# Side-chain replacements in a minibinder against a bacterial cytochrome c

The binder covered a methionine-rich surface on cytochrome c from an Acidobacteriota bacterium, where short helices and loops placed nonpolar side chains beside polar and charged ones. The binder itself was a helical protein of 94 residues. All structures and binding outcomes here came from computation, and none from experiment.

Target sequence: MKRFAKASEFVFLTFLLATGWAGLSASSAQAKEPASTVFDAKCAMCHAKDGSGNTPMGKNMKVPDFRSKAVQSKSNADLATIIEKGKGMMPQYGSQFSKEEINDMVAYIRKLGAKK

Starting binder: SEEEEKKGLVEKFFKAVDEGEIMDALLMFMFILQQPVDPSEIRLFAEELVKKIVKSPEFEKHFNFIEEMAESEAVSEEQREALRLMLRLMRKAQ

Backbone model:
Amino acid sequence: MKRFAKASEFVFLTFLLATGWAGLSASSAQAKEPASTVFDAKCAMCHAKDGSGNTPMGKNMKVPDFRSKAVQSKSNADLATIIEKGKGMMPQYGSQFSKEEINDMVAYIRKLGAKK
Amino acid sequence: SEEEEKKGLVEKFFKAVDEGEIMDALLMFMFILQQPVDPSEIRLFAEELVKKIVKSPEFEKHFNFIEEMAESEAVSEEQREALRLMLRLMRKAQ
């Protein structure tokens, strides 16, 4: 059931008689958000933007530094499982993220952990 | 779905509040704010958590921690606003 009344003011404001470009210029790039953007929004509060865990919450929860052997010795599959299913106070993300998005996050975590 | 995840986080939040687990409740509140939340719900969650904090013998410890979180670059603006709201409520209850 539509709740919109038609806004006749739309026609009054602009005349766009040419529609030839609308279908051809569909730059509808629905690119997924970069892993860095998702990480900063959902993970950094505990893990820090640099993956160090040096945030108030990360220190309180004693999250490991991504550069540590505890994290870097885990396989990509193990890291993906932790993100998908969660661990302790870390929530699961399997219902929010596709497998591809989880794998992209693992690669990003590897990148953060590779920094000196 | 996002609504089901939010509902689960809200249930965990109120359970932690009821049990006096202030840090767990704060963490759940911050996770809830990773999704869109009505300002009225944000105020409700902040008020309920602050009620527990002001009765805690560790009030000053919790106040200082929340202040430190509010200054962290690692929280979102919505999370920061909620933390600042909590700080205002905590100061008012003094």

Binder helix 2, helix 4 and the loop after helix 4 supplied most of the contacts. Each variant was built from and compared with the reference, meaning the best design up to that point.

## Phe63 to Tyr, Phe65 to Tyr, Ala74 to Tyr and Glu77 to Pro

Binder Phe65 lay against target Pro56, Met57 and Asn60. Binder Ala74 grazed the surface around target Ala44, while Phe63 and Glu77 made no lasting contact. There was reason to expect that these replacements made binding much weaker.

Tyr65 hydrogen-bonded to the backbone of target Pro56 and Met57 but no longer packed against Met57. Tyr74 spread over target Ala44, Ala48, Lys49 and Thr55. The new contacts may not have repaid the loss of nonpolar packing.

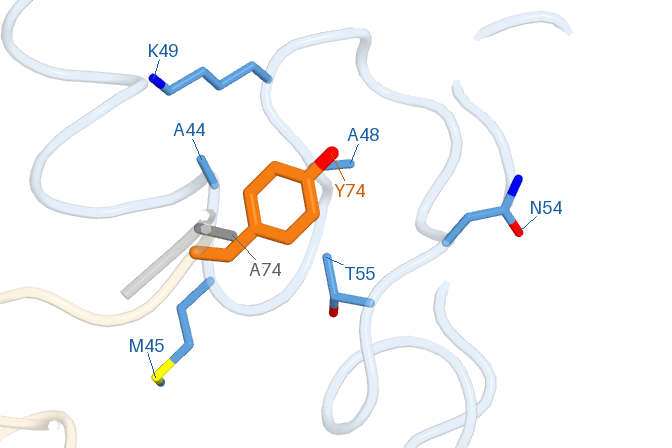
Binder Ala74 to Tyr near target Ala44, Ala48, Lys49 and Thr55, with the old side chain gray, the new one orange and target residues blue. The close-ups each come from a single predicted structure, whose polar contacts are dashed; only those that persist from model to model count as bonds in the text.

## Met23 to Ile and Ser72 to Glu

Binder Met23 rested on target Met57, and Ser72 on target Pro56. The binder bearing both replacements was predicted to stick better than the reference, and it became the new reference.

Ile23 kept the Met57 contact, which binder Leu26 now shared, and Glu72 reached target Thr55 as well as Pro56. Fuller coverage of this patch may have helped, although neither replacement was tested alone.

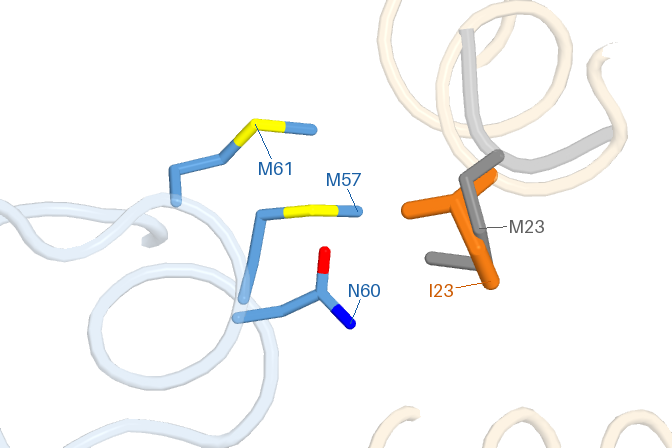
Binder Met23 to Ile beside target Met57, Asn60 and Met61.

## Met28 to Phe, Met30 to Gln, Phe31 to Tyr and Ala74 to Val

Binder Met28 brushed target Met89, while Met30, Phe31 and Ala74 sat on target Met45, Pro91 and Ala44, respectively. The modelled effect was a probable impairment.

Phe28 packed against target Met89, Tyr31 hydrogen-bonded to that residue's backbone, and Val74 added target Met45 and Lys49. However, binder Met69 left target Pro56, and Gln30 set a polar amide against Met45, possibly a poor match.

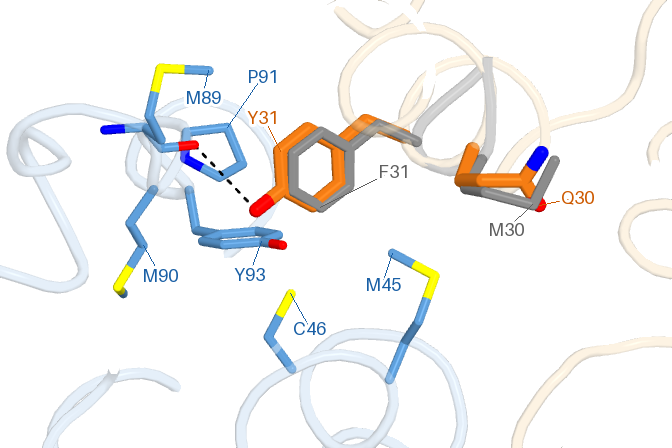
Binder Phe31 to Tyr and Met30 to Gln near target Met45, Met89 and Pro91.

## Leu26 to Phe and Ala74 to Arg

Binder Leu26 touched target Met57, and Ala74 touched target Ala44. Together, the replacements tended to worsen predicted binding sharply.

Phe26 stayed on Met57 and Arg74 extended to target Lys49 and Thr55, but binder Ile23 and Glu72 each lost a contact. Crowding, or repulsion between Arg74 and Lys49, could have contributed.

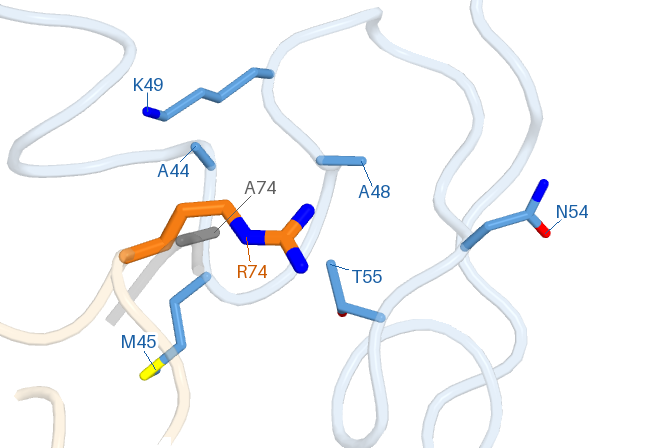
Binder Ala74 to Arg near target Ala44, Lys49 and Thr55.

## Asp24 to Tyr and Ala74 to Leu

Binder Asp24 leaned on target Met89, and Ala74 on target Ala44. In summary, the pair was a predicted setback.

Tyr24 retained Met89, Leu74 added target Lys49, and the binder's N-terminus gained hydrogen bonds to target Ser95. Binder Ile23 and Glu72 again lost contacts, suggesting that the larger side chains shifted the fit.

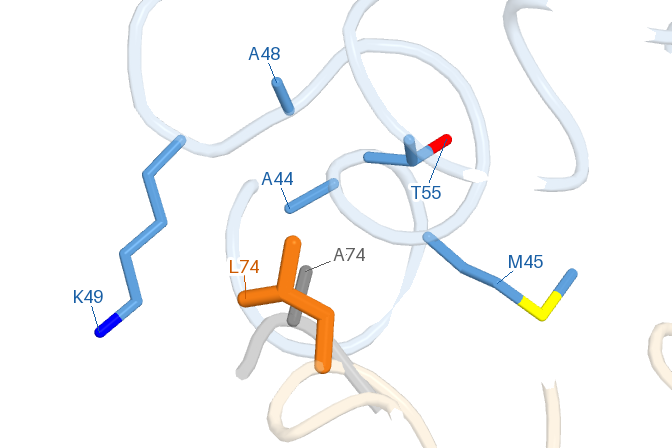
Binder Ala74 to Leu near target Ala44 and Lys49.

## Glu2 to Asp, Met28 to Arg, Glu68 to Gln and Glu72 to Gln

Binder Glu2 and Met28 only skimmed target Gln96 and Met89, respectively. Glu68 and Glu72 both met target Pro56, and Glu72 also met Thr55. With these replacements engineered in, the target was expected to find the binder a looser partner.

Asp2 and Arg28 remained marginal and Gln68 held Pro56, but Gln72 made only glancing contact. That loss, or the removal of negative charge near a lysine-bearing surface, may have mattered.

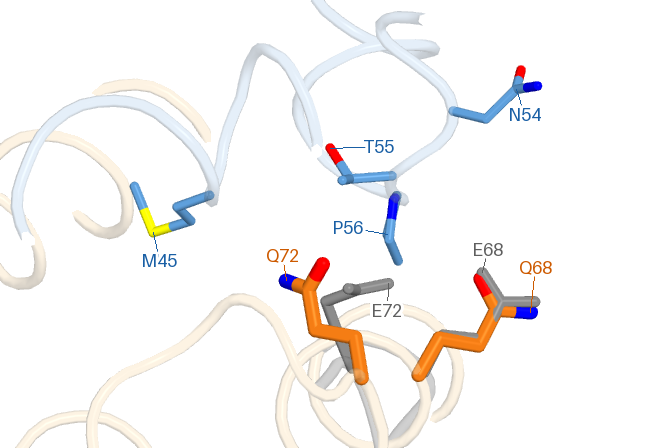
Binder Glu72 to Gln and Glu68 to Gln near target Thr55 and Pro56.

## Phe65 to Tyr and Glu68 to Gln

Binder Phe65 covered target Pro56, Met57 and Asn60, with Glu68 also on Pro56. The calculations gave reason to expect far weaker binding.

Tyr65 hydrogen-bonded to the Pro56 backbone but gave up Met57 and Asn60, and Gln68 nearly lost Pro56. Binder Ile23 also left Met57. The added hydroxyl may have pulled the ring from its nonpolar seat.

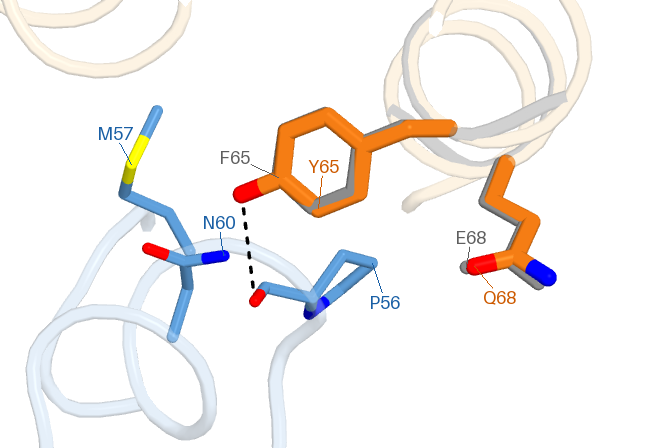
Binder Phe65 to Tyr and Glu68 to Gln near target Pro56, Met57 and Asn60, with the old binder laid onto the new pose.

## Ile23 to Met, Phe31 to Ser, Phe65 to Tyr and Glu72 to Leu

Binder Ile23, Phe65 and Glu72 lined the patch around target Pro56 and Met57, while Phe31 covered target Pro91. The binder bearing these replacements was predicted to stick far worse than the reference.

It could not be placed reliably on the target, so no new contacts could be assigned. Altering both phenylalanines may have weakened separate parts of the interface at once.

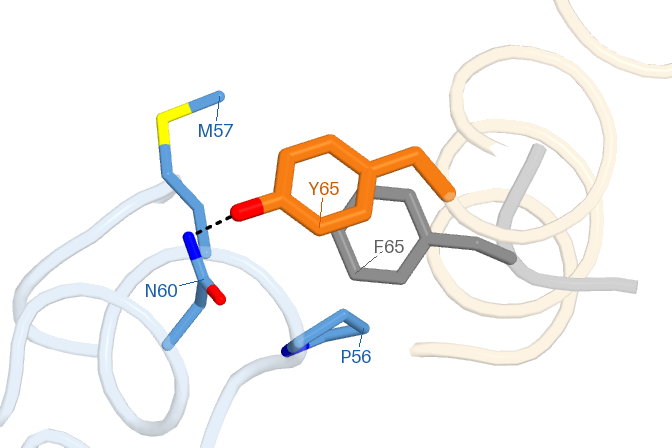
Binder Phe65 to Tyr with target Pro56, Met57 and Asn60.

## Leu27 to Lys and Glu73 to Leu

Binder Leu27 nestled among target Met57, Met61 and Met89, whereas Glu73 hardly reached target Lys49. The computed effect was a probable large impairment.

Lys27 kept Met57 and Met61 but lost Met89, as did binder Asp24. Leu73 stayed peripheral. Burying a charge among methionines is costly and was the likelier cause.

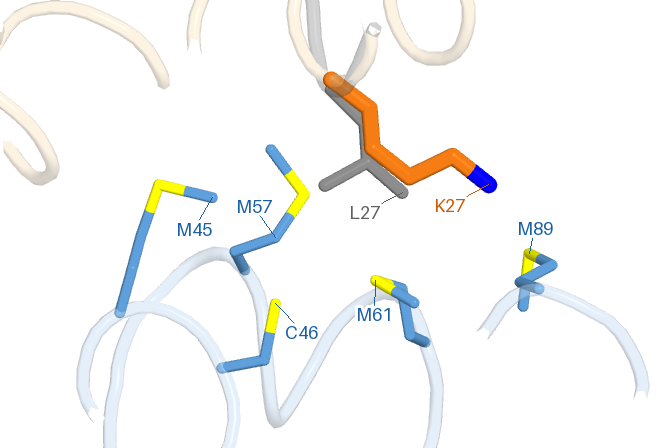
Binder Leu27 to Lys among target Met57, Met61 and Met89.

## Glu5 to Gln, Glu48 to Leu, Phe65 to Val and Ala74 to Gly

Binder Glu5 hydrogen-bonded to target Gln92 and Ser95, and Glu48 had no stable contact. Phe65 sat on target Pro56, Met57 and Asn60, and Ala74 on target Ala44. This combination tended to worsen modelled binding.

Gln5 hydrogen-bonded to target Gln96 and the Gln92 backbone, and Gly74 formed a main-chain hydrogen bond with target Met45. Val65 scarcely reached the target, so it was probably too small to stand in for the ring.

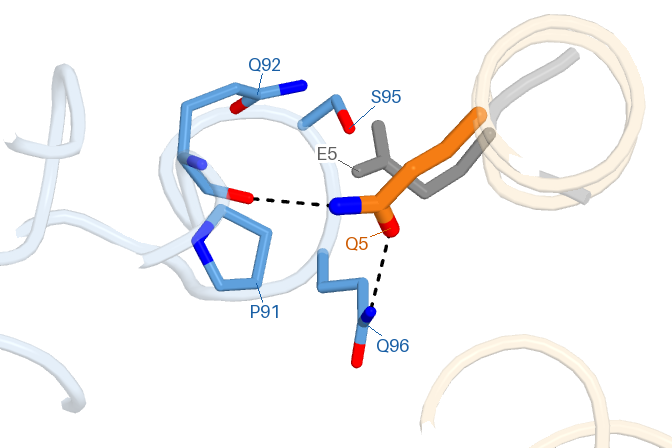
Binder Glu5 to Gln near target Gln92, Ser95 and Gln96.

## Glu5 to Tyr, Ile23 to Phe, Gln34 to Glu and Ala74 to Phe

Binder Glu5 hydrogen-bonded to target Gln92 and Ser95, and Gln34 to the target Lys42 backbone. Ile23 touched target Met57, and Ala74 target Ala44. Overall, the set was a large predicted setback.

Tyr5 traded its hydrogen bonds for packing, Phe23 moved to target Asn60, and Phe74 added target Asp40 and Lys49. Glu34 lost the backbone bond, plausibly because a carboxylate cannot donate a hydrogen as an amide can.

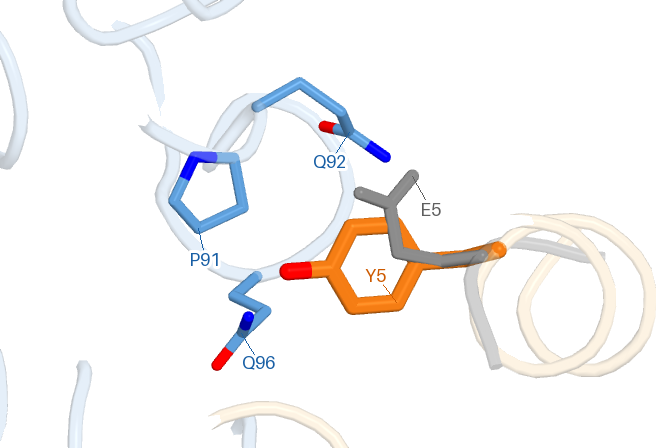
Binder Glu5 to Tyr near target Pro91, Gln92 and Gln96, with the old binder laid onto the new pose.

## Phe31 to Met, Glu68 to Asp, Glu72 to Tyr and Glu73 to Asn

Binder Phe31 rested on target Pro91, Glu68 on target Pro56, and Glu72 on target Thr55 and Pro56. Glu73 grazed target Lys49. Once these replacements were introduced, the target was expected to find a much looser partner.

Every new side chain kept its predecessor's neighbors, so the contacts did not explain the result.

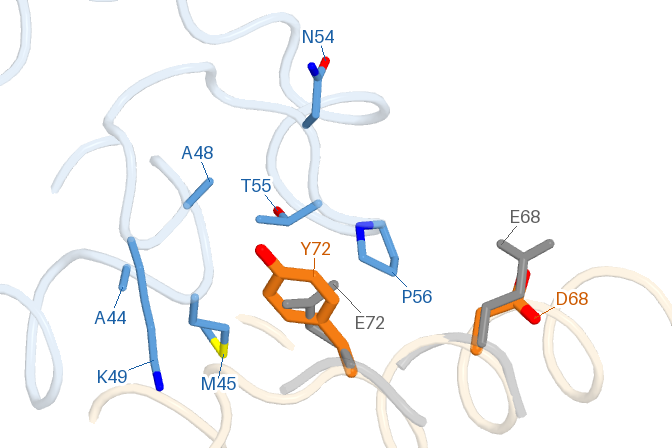
Binder Glu72 to Tyr and Glu68 to Asp near target Thr55 and Pro56.

## Glu5 to Gln, Asp24 to Lys, Gln35 to His and Ala74 to Gly

Binder Glu5 hydrogen-bonded to target Gln92 and Ser95, Asp24 touched target Met89, and Ala74 touched target Ala44. Gln35 had no persistent partner. There was reason to expect stronger binding, and this variant became the reference.

Gln5 bonded to the Gln92 backbone, Lys24 stayed on Met89, and His35 brushed target Gln96. Gly74 again bonded backbone to backbone with target Met45, perhaps because it let the loop approach closely. Gln5 and Gly74 had also appeared in the less favorable Val65 variant, so they did not guarantee a gain.

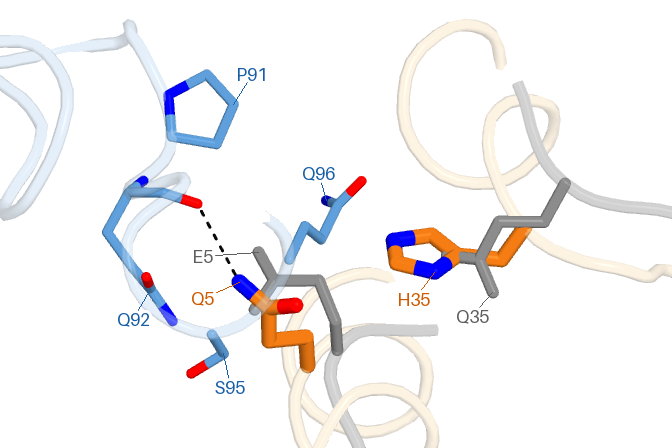
Binder Glu5 to Gln and Gln35 to His near target Gln92, Ser95 and Gln96.

## Gln5 to Tyr, Ile23 to Tyr, Leu27 to Val and Phe31 to Ile

Binder Gln5 bonded to the target Gln92 backbone, Ile23 met target Met57, Leu27 spanned target Met57, Met61 and Met89, and Phe31 met target Pro91. The binder bearing these replacements was predicted to stick worse than the reference.

Tyr5 added contacts with target Gln96, and Ile31 retained Pro91. However, Tyr23 shifted to target Asn60 and the shorter Val27 missed Met61, which probably left the methionines less well covered.

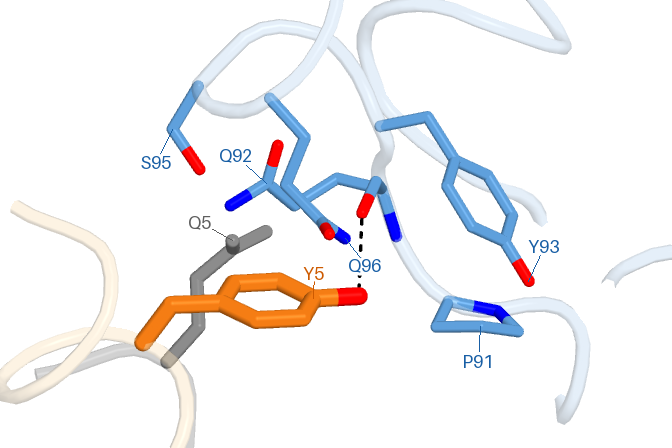
Binder Gln5 to Tyr near target Gln92 and Gln96.

## Gly8 to Asn and Glu21 to Lys

Neither binder Gly8 nor Glu21 held a contact with the target. The modelled effect was a probable wash, and the reference was retained.

Both new side chains also stayed clear of the target, which likely explained the tolerance. Contacts gained elsewhere, with target Lys42 and Gln96, brought no evident benefit.

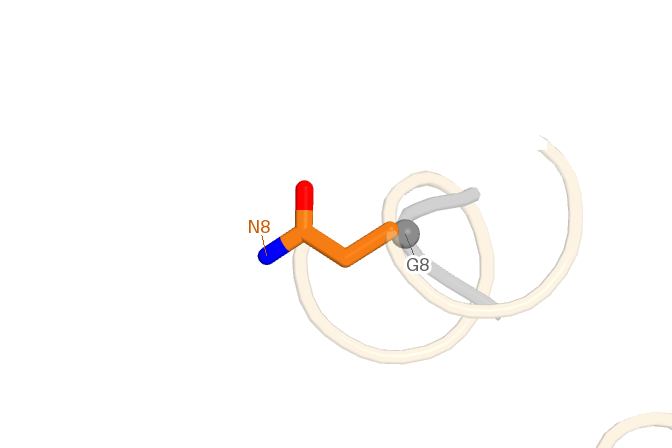
Binder Gly8 to Asn, with no target residue close enough to be drawn.

## Leu27 to Phe, Phe31 to His, Glu72 to Asp and Gly74 to Tyr

Binder Leu27 sat among target Met57, Met61 and Met89, Phe31 on target Pro91, and Glu72 on target Thr55 and Pro56. Gly74 bonded to the target Met45 backbone. These replacements tended to worsen predicted binding greatly.

Phe27 joined His31 on Pro91, while Asp72 fell short of Thr55. Tyr74 exchanged the backbone bond for side-chain packing. Binder Ile23 left Met57 and Met69 left Met45, suggesting that the added bulk wedged the surfaces apart.

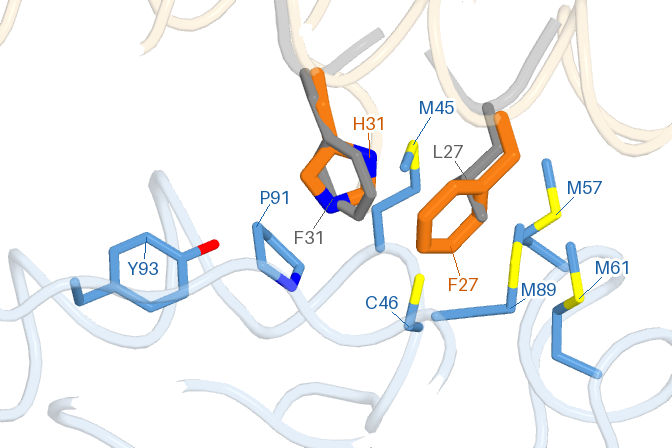
Binder Leu27 to Phe and Phe31 to His near target Met57, Met61, Met89 and Pro91.

## Met69 to Leu and Gly74 to Thr

Binder Met69 bridged target Met45, Pro56 and Met57, and Gly74 bonded to the Met45 backbone. In summary, the pair was a neutral change in predicted binding, and the reference stood.

Leu69 kept only Met57, Thr74 rested on target Ala44 without the backbone bond, and binder Ile23 and Glu72 each lost a contact. The contacts did not account for this tolerance, which suggested that none of those lost was indispensable.

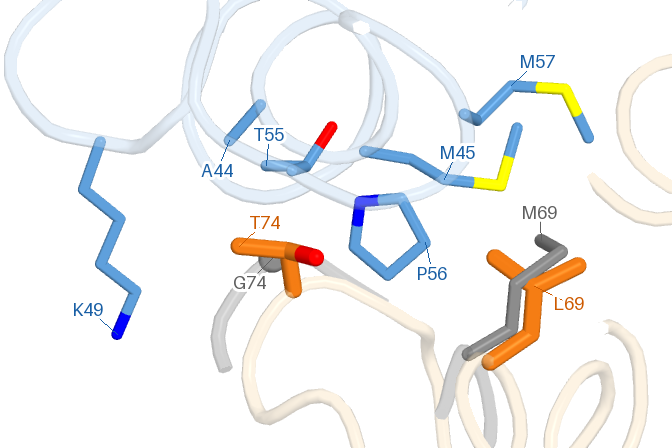
Binder Met69 to Leu and Gly74 to Thr near target Ala44, Met45, Pro56 and Met57.

## The best design and the target's preferences

The best design carried Glu5 to Gln, Met23 to Ile, Asp24 to Lys, Gln35 to His, Ser72 to Glu and Ala74 to Gly. It was predicted to bind better than the starting binder, with a confidently modelled interface.

Final binder: SEEEQKKGLVEKFFKAVDEGEIIKALLMFMFILQHPVDPSEIRLFAEELVKKIVKSPEFEKHFNFIEEMAEEEGVSEEQREALRLMLRLMRKAQ

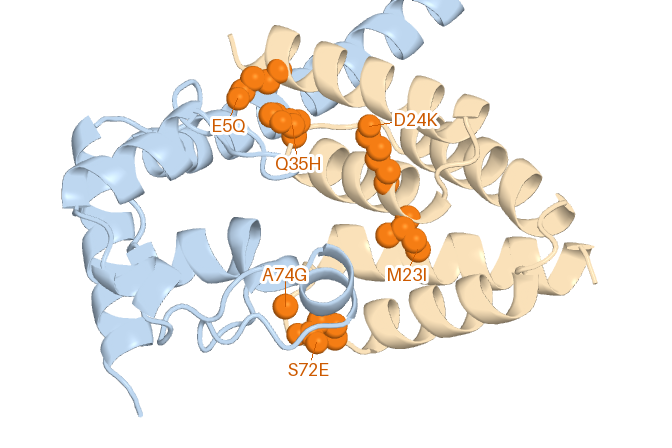
The final complex, with the target pale blue, the binder pale orange and side chains that differ from the start as orange spheres.

Because replacements always came in groups, preferences at single positions remained inferences. The predictions favored a nonpolar core of binder residues: Leu27 among target Met57, Met61 and Met89, Phe65 over target Pro56 and Met57, and Phe31 on target Pro91. Every variant that altered one of these fared worse. Binder Ile23, Leu26, Met30, Met69 and Val75 completed the nonpolar cover of target Met57 and Met45.

At the rim, the predictions favored binder amides at positions 5 and 34, bonding to the target backbone at Gln92 and Lys42. They also favored glutamates at 68 and 72 beside target Pro56, and a small residue at 74, where glycine allowed a backbone bond to target Met45. They disfavored a charge at binder position 27, a hydroxyl or a small side chain at 65, aromatic rings at 23, and bulk at 74, even where these added contacts.